Designing a minibinder for a translation elongation factor EFG/EF2 domain-containing protein

Target sequence: MRPILTPARPSRERARPPTAARARPDYRGPVQQEPSFPPRPLRDVRAVYARQAGCPADFAEITVDFEPGEPGVAFEVHADLRTRDFLAPEELTAYQQAVALGIREELTALEAAHPVAVAAVLRALGIHEVDSHAGAFRHAGRLAVRRALTLAYGPPPRPKRRRPRLGR

Starting binder, the first template: QEELTEEDKKYLKYIFADAEKKAKEEGYDDPPEMFNLDKKDNNIIVTIYYEGYEGAEEVILNMDEIKEKYKEEEEEEEEEQ

Modelled complex:
Amino acid sequence: MRPILTPARPSRERARPPTAARARPDYRGPVQQEPSFPPRPLRDVRAVYARQAGCPADFAEITVDFEPGEPGVAFEVHADLRTRDFLAPEELTAYQQAVALGIREELTALEAAHPVAVAAVLRALGIHEVDSHAGAFRHAGRLAVRRALTLAYGPPPRPKRRRPRLGR
Amino acid sequence: QEELTEEDKKYLKYIFADAEKKAKEEGYDDPPEMFNLDKKDNNIIVTIYYEGYEGAEEVILNMDEIKEKYKEEEEEEEEEQ
């Protein structure tokens, strides 16, 4: 059988013993050396979500700082949160929670392939129309993460169309 | 990153319409899922995300050109209020 390398060495005791640990410095690979998101402070990340032809009926504007932090995702609201428009306390709370949800959704997806250790700090929040709702701020949170990824790692690749038909 | 002014926000629907039109001319006919805006100098950088895609399309628009192109249309809407 040729692919003995494929059976992946049953990890014999010789491969694991302290001798192996002594024989070689522990450079345990990219996992140990891969920087977590964010690789540096990413500040004043602005996301503007809007969707509507004719006039913006669905609008959310946020500014978020992404600070390196403990493993996982922490969400905080800055003590001097700037709001451009009057918002009832209940709406403000709901919008902040929606932003947190959108940020967590994107970062959870990232964690599947990349370490995450971040504190996301909401700095500003604004609406354009009176009919803003929590869904817009959830989308804005998702956009803020995508914007931060662009700042950290460069622009995303051009979109690939899904394959609607064989041979496209 | 610069903040959008209140004047800039009056033109958001035109900004998105023009950005979507430019993306469509490049072959992206699907409806956008989300837009992100970034203002730098007098340009608006529109990043377009599509449902079911990885990646994003980036369109750059000039804010003065947008305002000039749509000034009369925007003024008519204000007068109707």
């Amino acid at each position: 059988m040729r692919p003995i390398l494929t059976p992946a060495r049953p990890s014999r005791e010789r491969a694991r013993p302290p001798t192996a640990a002594r024989a070689r410095p522990d450079y345990r690979g990219p996992v140990q050396q891969e920087p977590s998101f964010p690789p540096r402070p990413l500040r004043d990340v602005r996301a503007v979500y809007a969707r509507q032809a004719g006039c913006p009926a669905d609008f959310a504007e946020i500014t978020v700082d992404f600070e390196p932090g403990e493993p996982g995702v922490a969400f905080e609201v800055h003590a001097d949160l700037r709001t451009r428009d009057f918002l009832a306390p209940e709406e403000l709370t709901a919008y902040q929670q929606a932003v947190a949800l959108g940020i967590r959704e994107e970062l959870t997806a990232l964690e599947a392939a990349h370490p995450v250790a971040v504190a996301a700090v909401l700095r500003a929040l604004g609406i354009h129309e009176v009919d803003s709702h929590a869904g817009a701020f959830r989308h804005a949170g998702r956009l803020a993460v995508r914007r931060a990824l662009t700042l950290a790692y460069g622009p995303p690749p051009r979109p690939k169309r899904r394959r609607p038909r064989l041979g496209r | 990153q610069e903040e959008l002014t209140e004047e800039d926000k009056k033109y958001l629907k035109y900004i998105f319409a023009d950005a979507e039109k430019k993306a469509k001319e490049e072959g992206y006919d699907d409806p956008p899922e989300m837009f992100n805006l970034d203002k730098k100098d007098n340009n608006i950088i529109v990043t377009i995300y599509y449902e079911g895609y990885e990646g994003a399309e980036e369109v750059i628009l000039n804010m003065d050109e947008i305002k000039e192109k749509y000034k009369e249309e925007e003024e008519e809407e204000e007068e109707e209020q």

All structures and binding outcomes here are computed predictions, not measurements.

Q: Binder Glu26 and Glu57 both form salt bridges with target Arg158, and Glu57 also rests against target Pro159. What do Glu26Ser and Glu57Gln do to the interaction?

A: Nothing notable; it is predicted to hold, and the template stays. Gln57 still meets Pro159, but both bridges vanish, suggesting they are dispensable.

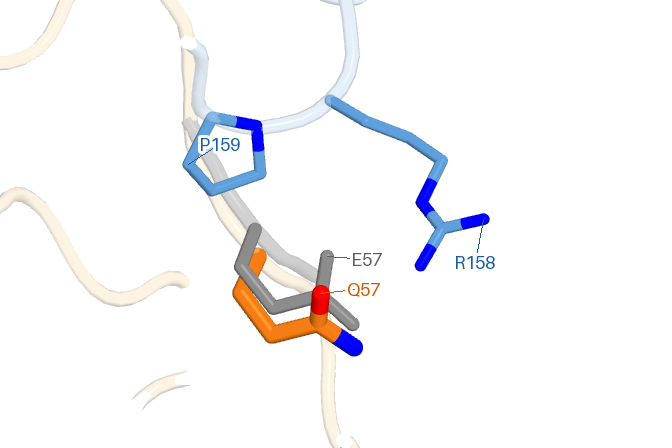
Glu57Gln near target Arg158 and Pro159, with the old side chain gray, the new one orange and target residues blue. In every panel, a dashed line is a polar contact in that particular model; the description keeps to bonds found in a majority of the models.

Q: Asn36, in the binder's first strand, hydrogen-bonds to the backbone of target Val48 and touches target Leu143. Does Asn36Asp render the binder less effective?

A: Yes, it is predicted to be less effective, and no reliable binding arrangement emerges. Aspartate probably fails because it loses the amide's hydrogen-bond donor and puts charge beside a leucine.

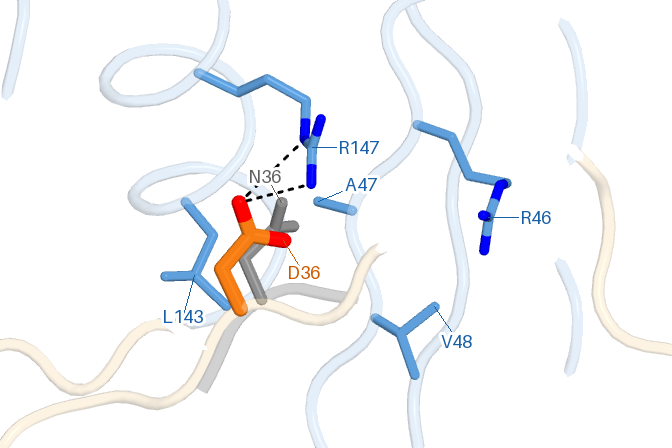
Asn36Asp near target Val48 and Leu143.

Q: Binder Glu3 pairs with target Arg84 and Glu33 with target Arg142, while binder Lys13 has no lasting contact. Could Glu3Asp, Lys13Phe and Glu33Arg weaken the interaction?

A: Yes, they likely weaken it, and the model cannot place the mutant with confidence. Repulsion between Arg33 and Arg142 is plausible, though not tested alone.

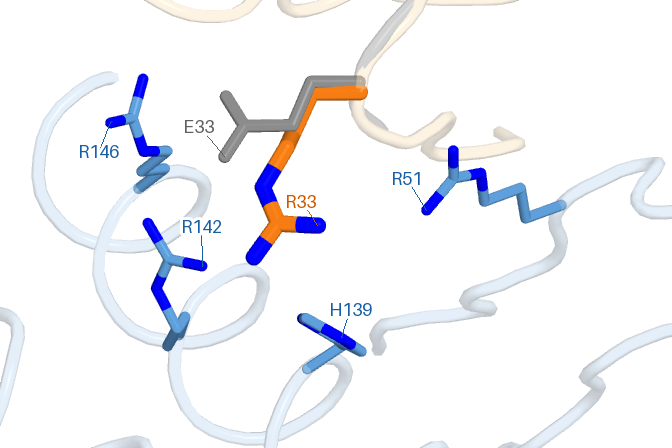
Glu33Arg near target Arg142 and Arg146.

Q: Binder Asp38, in the first strand, forms a salt bridge with target Arg147. Does Asp38Tyr help or hurt?

A: Neither, by prediction, so the template stays. Tyrosine lies against Arg147, perhaps making up for the lost charge pair.

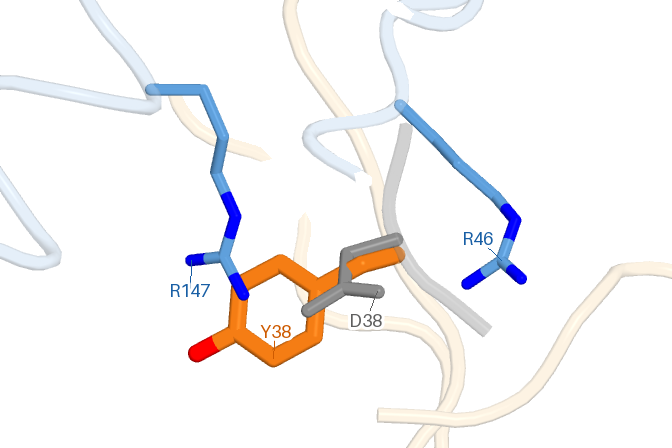
Asp38Tyr near target Arg46 and Arg147.

Q: Phe16, in the binder's first helix, contacts target Ala50. Binder loop residue Tyr28 hydrogen-bonds to target Arg158 and leans on it and Pro159. Is the effect of Phe16Pro with Tyr28Gln on affinity positive, negative or null?

A: Positive in the prediction, and this mutant becomes the template. Pro16 only grazes Ala50, and Gln28 brushes target Lys160 and Arg162. The binder shifts, and its Glu26 gains a backbone hydrogen bond with target Arg161. Removing the rings may allow a better overall fit.

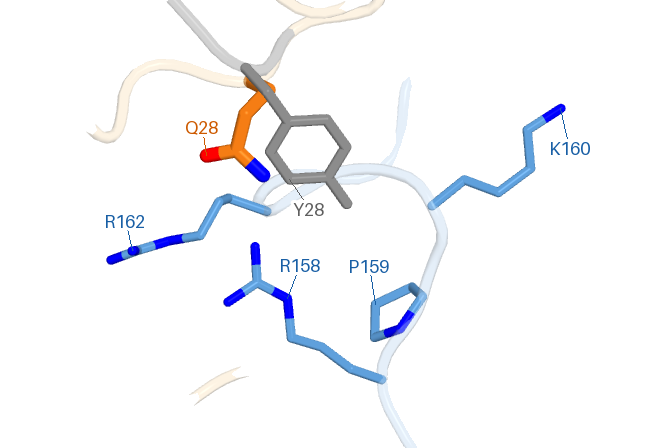
Tyr28Gln near target Arg158, Pro159, Lys160 and Arg162.

Q: Binder Leu12 sits against target Phe59, while Pro16 and Glu54 skim target Ala50 and Arg158, respectively. Does a Leu12Val, Pro16Trp, Glu54Trp mutant gain or lose affinity?

A: It loses predicted affinity. Trp16 reaches target Ala50, Arg51 and Gln52, and Trp54 grazes target Pro156, but Val12 loses Phe59. That lost hydrophobic contact or the added bulk could be responsible.

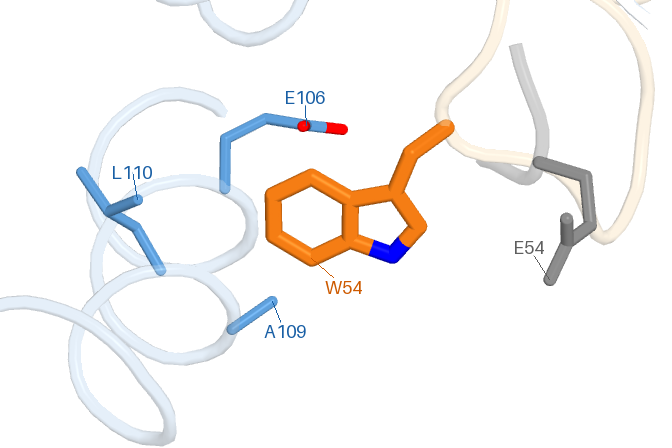
Glu54Trp with target Glu106, Ala109 and Leu110, the old binder laid onto the new pose.

Q: Binder Lys10 brushes target His128, while Glu26 and Asn36 hydrogen-bond to target Arg161 and Val48, respectively. What do Lys10Asp, Glu26Arg and Asn36Phe do to the interaction?

A: They are predicted to loosen it greatly. Asp10 still brushes His128, and Arg26 has no stable partner. Phe36 touches target Ala47, Leu143 and Arg147 but cannot supply the bond to Val48, a likely contributor.

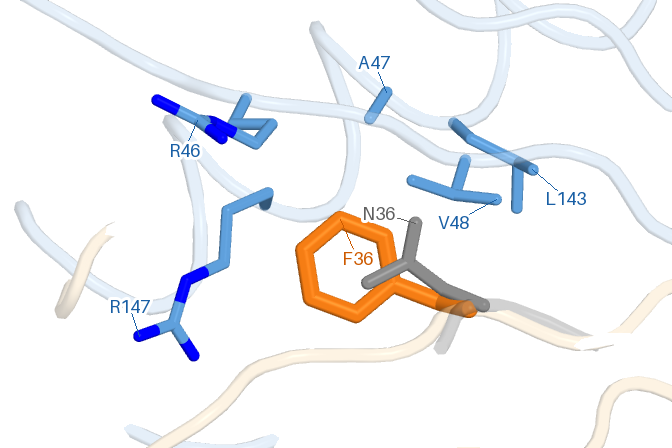
Asn36Phe near target Ala47, Val48, Leu143 and Arg147.

Q: Binder Lys9, in the first helix, contacts target His128 and lies near the like-charged target Arg84. Does Lys9Ser render the binder less effective?

A: No; it is modelled as equally effective and is not adopted. Serine hardly reaches either residue, so reduced repulsion may offset reduced contact.

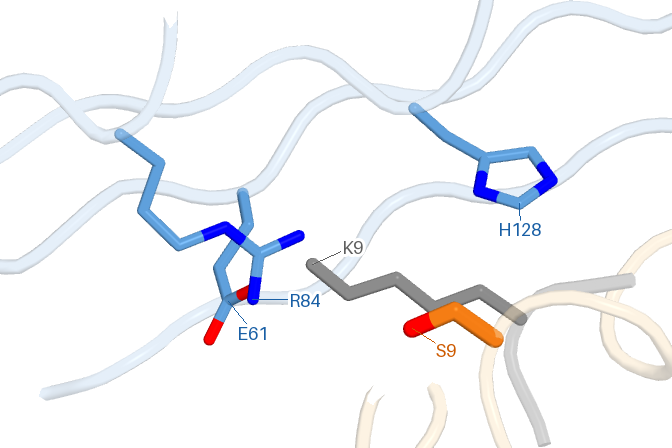
Lys9Ser near target Arg84 and His128.

Q: Binder Glu26 has a backbone hydrogen bond with target Arg161. Could Glu26Gln weaken the interaction?

A: Unlikely; it should stay similar, and the template stands. Gln26 makes no lasting contact, suggesting the bond matters little, while binder Tyr53 picks up target Pro159.

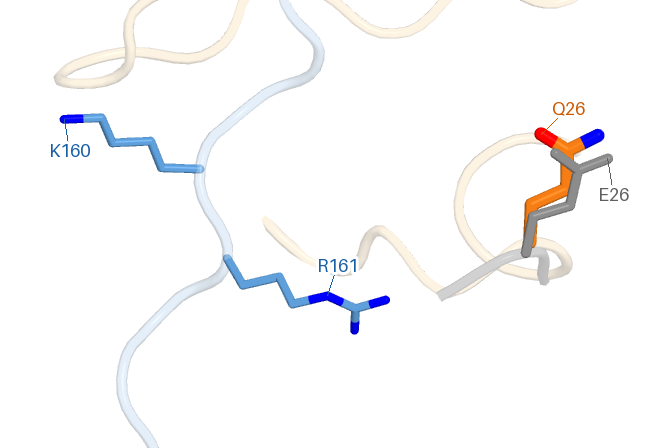
Glu26Gln near target Lys160 and Arg161.

Q: Binder Met34, in the first strand, nestles against target Arg142, Leu143 and Arg146. Glu26 bonds to target Arg161, and Gln28 skims target Lys160 and Arg162. Do Glu26Ala, Gln28Tyr and Met34Glu help or hurt?

A: They hurt badly in the prediction. Ala26 loses contact, and Tyr28 meets target Pro159 and Arg161. Glu34 bonds to target His139 and pairs with Arg142, while binder Glu33 loses that bridge. Giving up methionine's nonpolar fit may be costly, but the substitutions share the result.

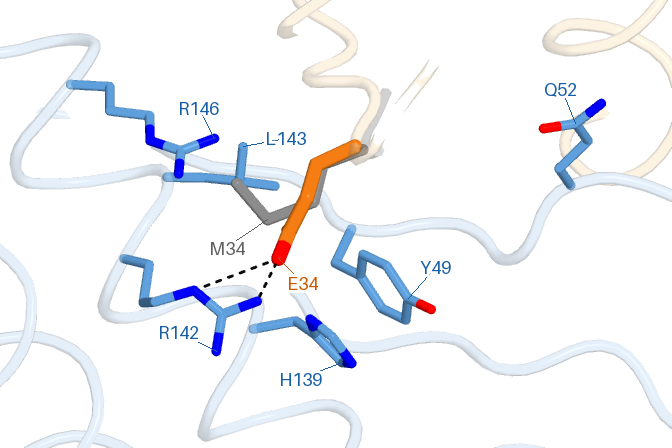
Met34Glu near target His139, Arg142, Leu143 and Arg146.

Q: Binder Leu37 lies against target Val48 and pairs with it backbone to backbone; Glu26 bonds to target Arg161. Is the effect of Glu26Tyr with Leu37Thr positive, negative or null?

A: Negative for predicted affinity. Tyr26 only grazes Arg161, and Thr37 scarcely reaches target Arg46 and Val48. The smaller, polar threonine may undermine the strand pairing.

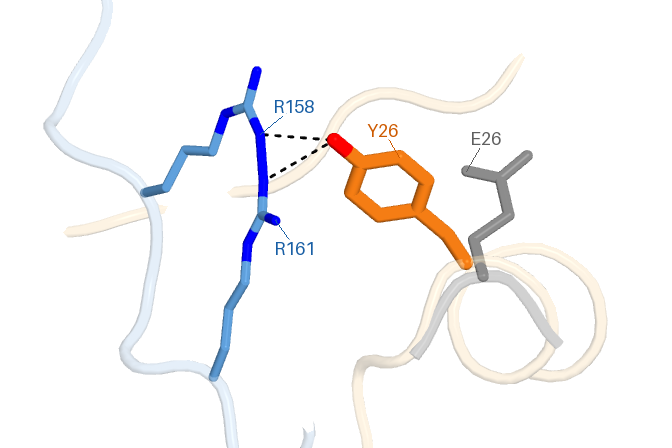
Glu26Tyr near target Arg158 and Arg161, the old binder laid onto the new pose.

Q: Binder Lys10 lightly touches target His128, and Asn36 bonds to the target's Val48 backbone. Does a Lys10Gln, Asn36Ile mutant gain or lose affinity?

A: It loses a great deal of predicted affinity and finds no dependable placement. Like aspartate and phenylalanine, isoleucine lacks a side-chain hydrogen-bond donor, though Gln10 may also contribute.

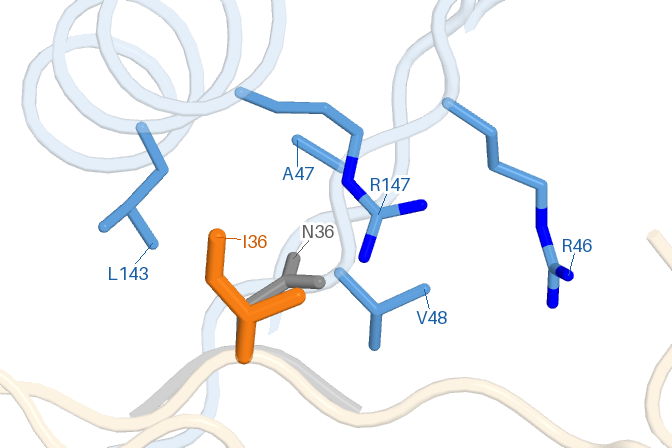
Asn36Ile near target Val48 and Leu143.

Q: Binder loop residue Tyr53 has no lasting target contact in the template. What does Tyr53Asp do to the interaction?

A: It is predicted to tighten it, giving a new template. Asp53 has no lasting contact either, so its contacts do not explain the gain. Added negative charge may suit this arginine-rich target.

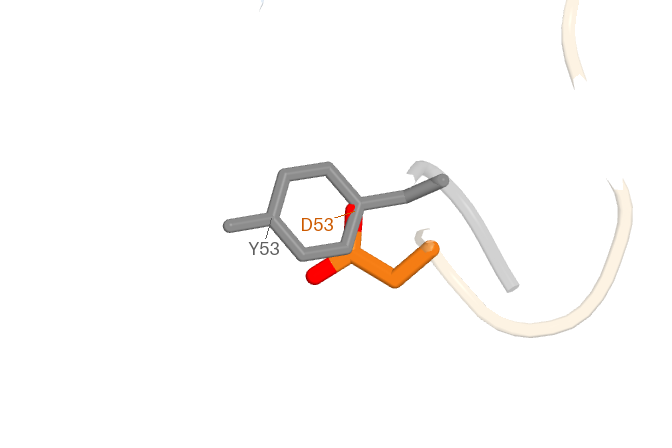
Tyr53Asp, with no target residue close enough to be drawn.

Q: Binder Glu26 now has both a backbone hydrogen bond and a salt bridge with target Arg161, and terminal Gln81 brushes target Glu129. Do Glu26Asn and Gln81Ser render the binder less effective?

A: No; predicted binding is about equal, and neither is kept. Asn26 retains the backbone bond, and Ser81 loses contact. Again, charge at position 26 seems optional.

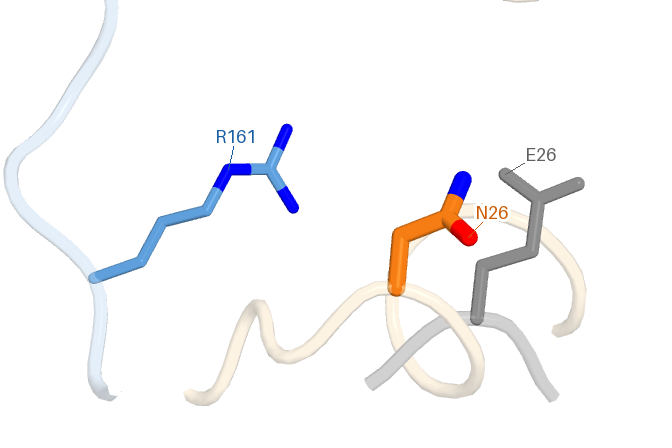
Glu26Asn near target Arg161.

Q: Binder loop residues Leu4 and Tyr50 rest against target Val48 and Pro159, respectively. Could Leu4Lys and Tyr50Met weaken the interaction?

A: Yes, they likely weaken it. Both new side chains keep those partners, so the cause is unclear. Lysine may suit valine poorly, or a ring may fit proline better.

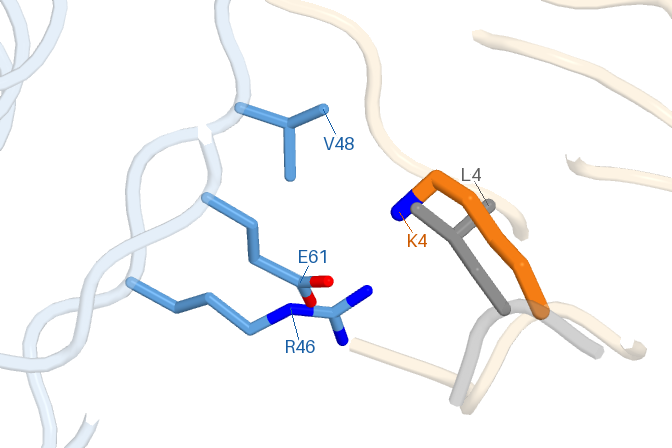
Leu4Lys near target Arg46, Val48 and Glu61.

Q: Glu57, in the binder's third strand, touches target Pro159 and now pairs with target Arg161. Does Glu57Arg help or hurt?

A: It hurts predicted binding. Arg57 sits near target Arg158, and the binder's salt bridges to target Arg161 and Arg162 disappear. Since glutamine was tolerated earlier, repulsion is the likely cause.

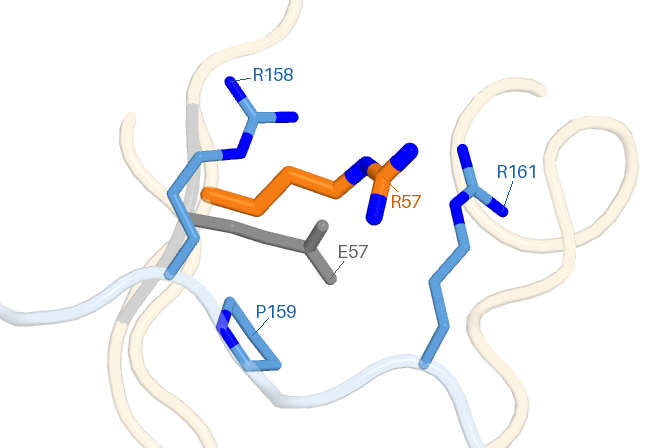
Glu57Arg near target Arg158, Pro159 and Arg161.

Q: Binder Phe35 skims target Val48, Tyr49 and Leu143. Asn36 bonds to target Val48 and touches Leu143 and Arg147, while Glu57 meets target Pro159 and Arg161. Is the effect of Phe35Met, Asn36Gln and Glu57Tyr positive, negative or null?

A: Positive for predicted affinity, and the template takes all three. The binder shifts: Met35 pairs backbones with target Ala50, Gln36 bonds to the backbones of target Arg46 and Val48, and Tyr57 lies against Pro159. Glutamine preserves the amide with longer reach, which may help, though no substitution can claim the gain alone.

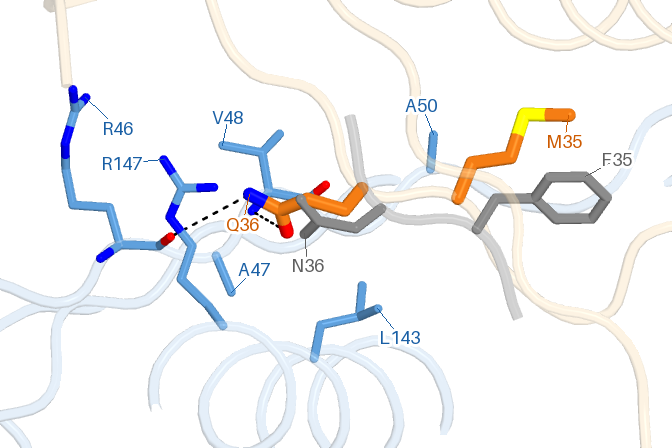
Asn36Gln and Phe35Met near target Arg46, Val48, Ala50 and Leu143.

Q: Binder Gln28 now just grazes target Pro159. Does the Gln28Tyr mutant gain or lose affinity?

A: It loses predicted affinity. Tyr28 contacts Pro159 and hydrogen-bonds to target Arg161, but binder Asp53 loses its recently formed contacts with target Pro159 and Lys160. The ring may displace a more useful arrangement.

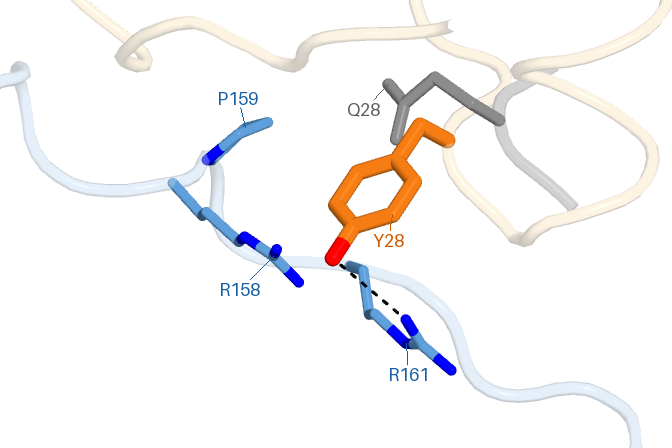
Gln28Tyr near target Arg158, Pro159 and Arg161.

The best design, predicted to bind far better than the start, carries Phe16Pro, Tyr28Gln, Phe35Met, Asn36Gln, Tyr53Asp and Glu57Tyr: QEELTEEDKKYLKYIPADAEKKAKEEGQDDPPEMMQLDKKDNNIIVTIYYEGDEGAYEVILNMDEIKEKYKEEEEEEEEEQ

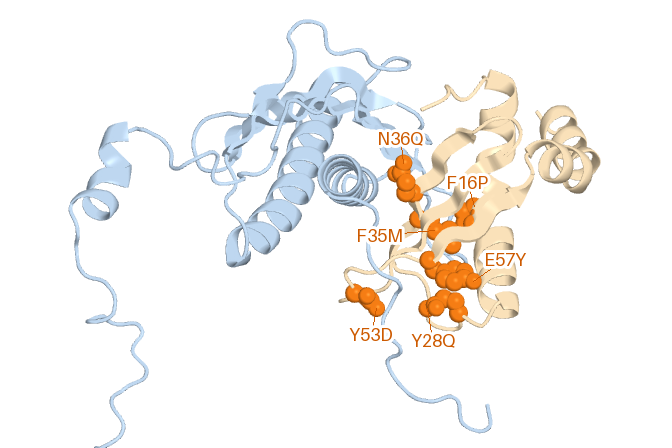
The final complex, target pale blue and binder pale orange, with side chains that differ from the start as orange spheres.

The predictions favor a binder strand that pairs with the target's Arg46 to Ala50 stretch. Binder position 36 appears to need an amide that can bond to that backbone. Nonpolar Met34 fits against target Leu143 and its neighbors, while Leu37 and Leu12 cover target Phe59, although these were changed only in combinations. At the edges, binder Glu33 pairs with target Arg142, and position 38 accepts aspartate or tyrosine beside target Arg147.

Around target Pro159, the predictions favor binder Tyr50, an acidic residue at 53 and a neutral or acidic one at 57, while position 26 tolerates small or polar neutral replacements. They argue against tyrosine at 28, replacing the amide at 36 with an acid or a hydrophobe, and positive charge facing the target's arginines.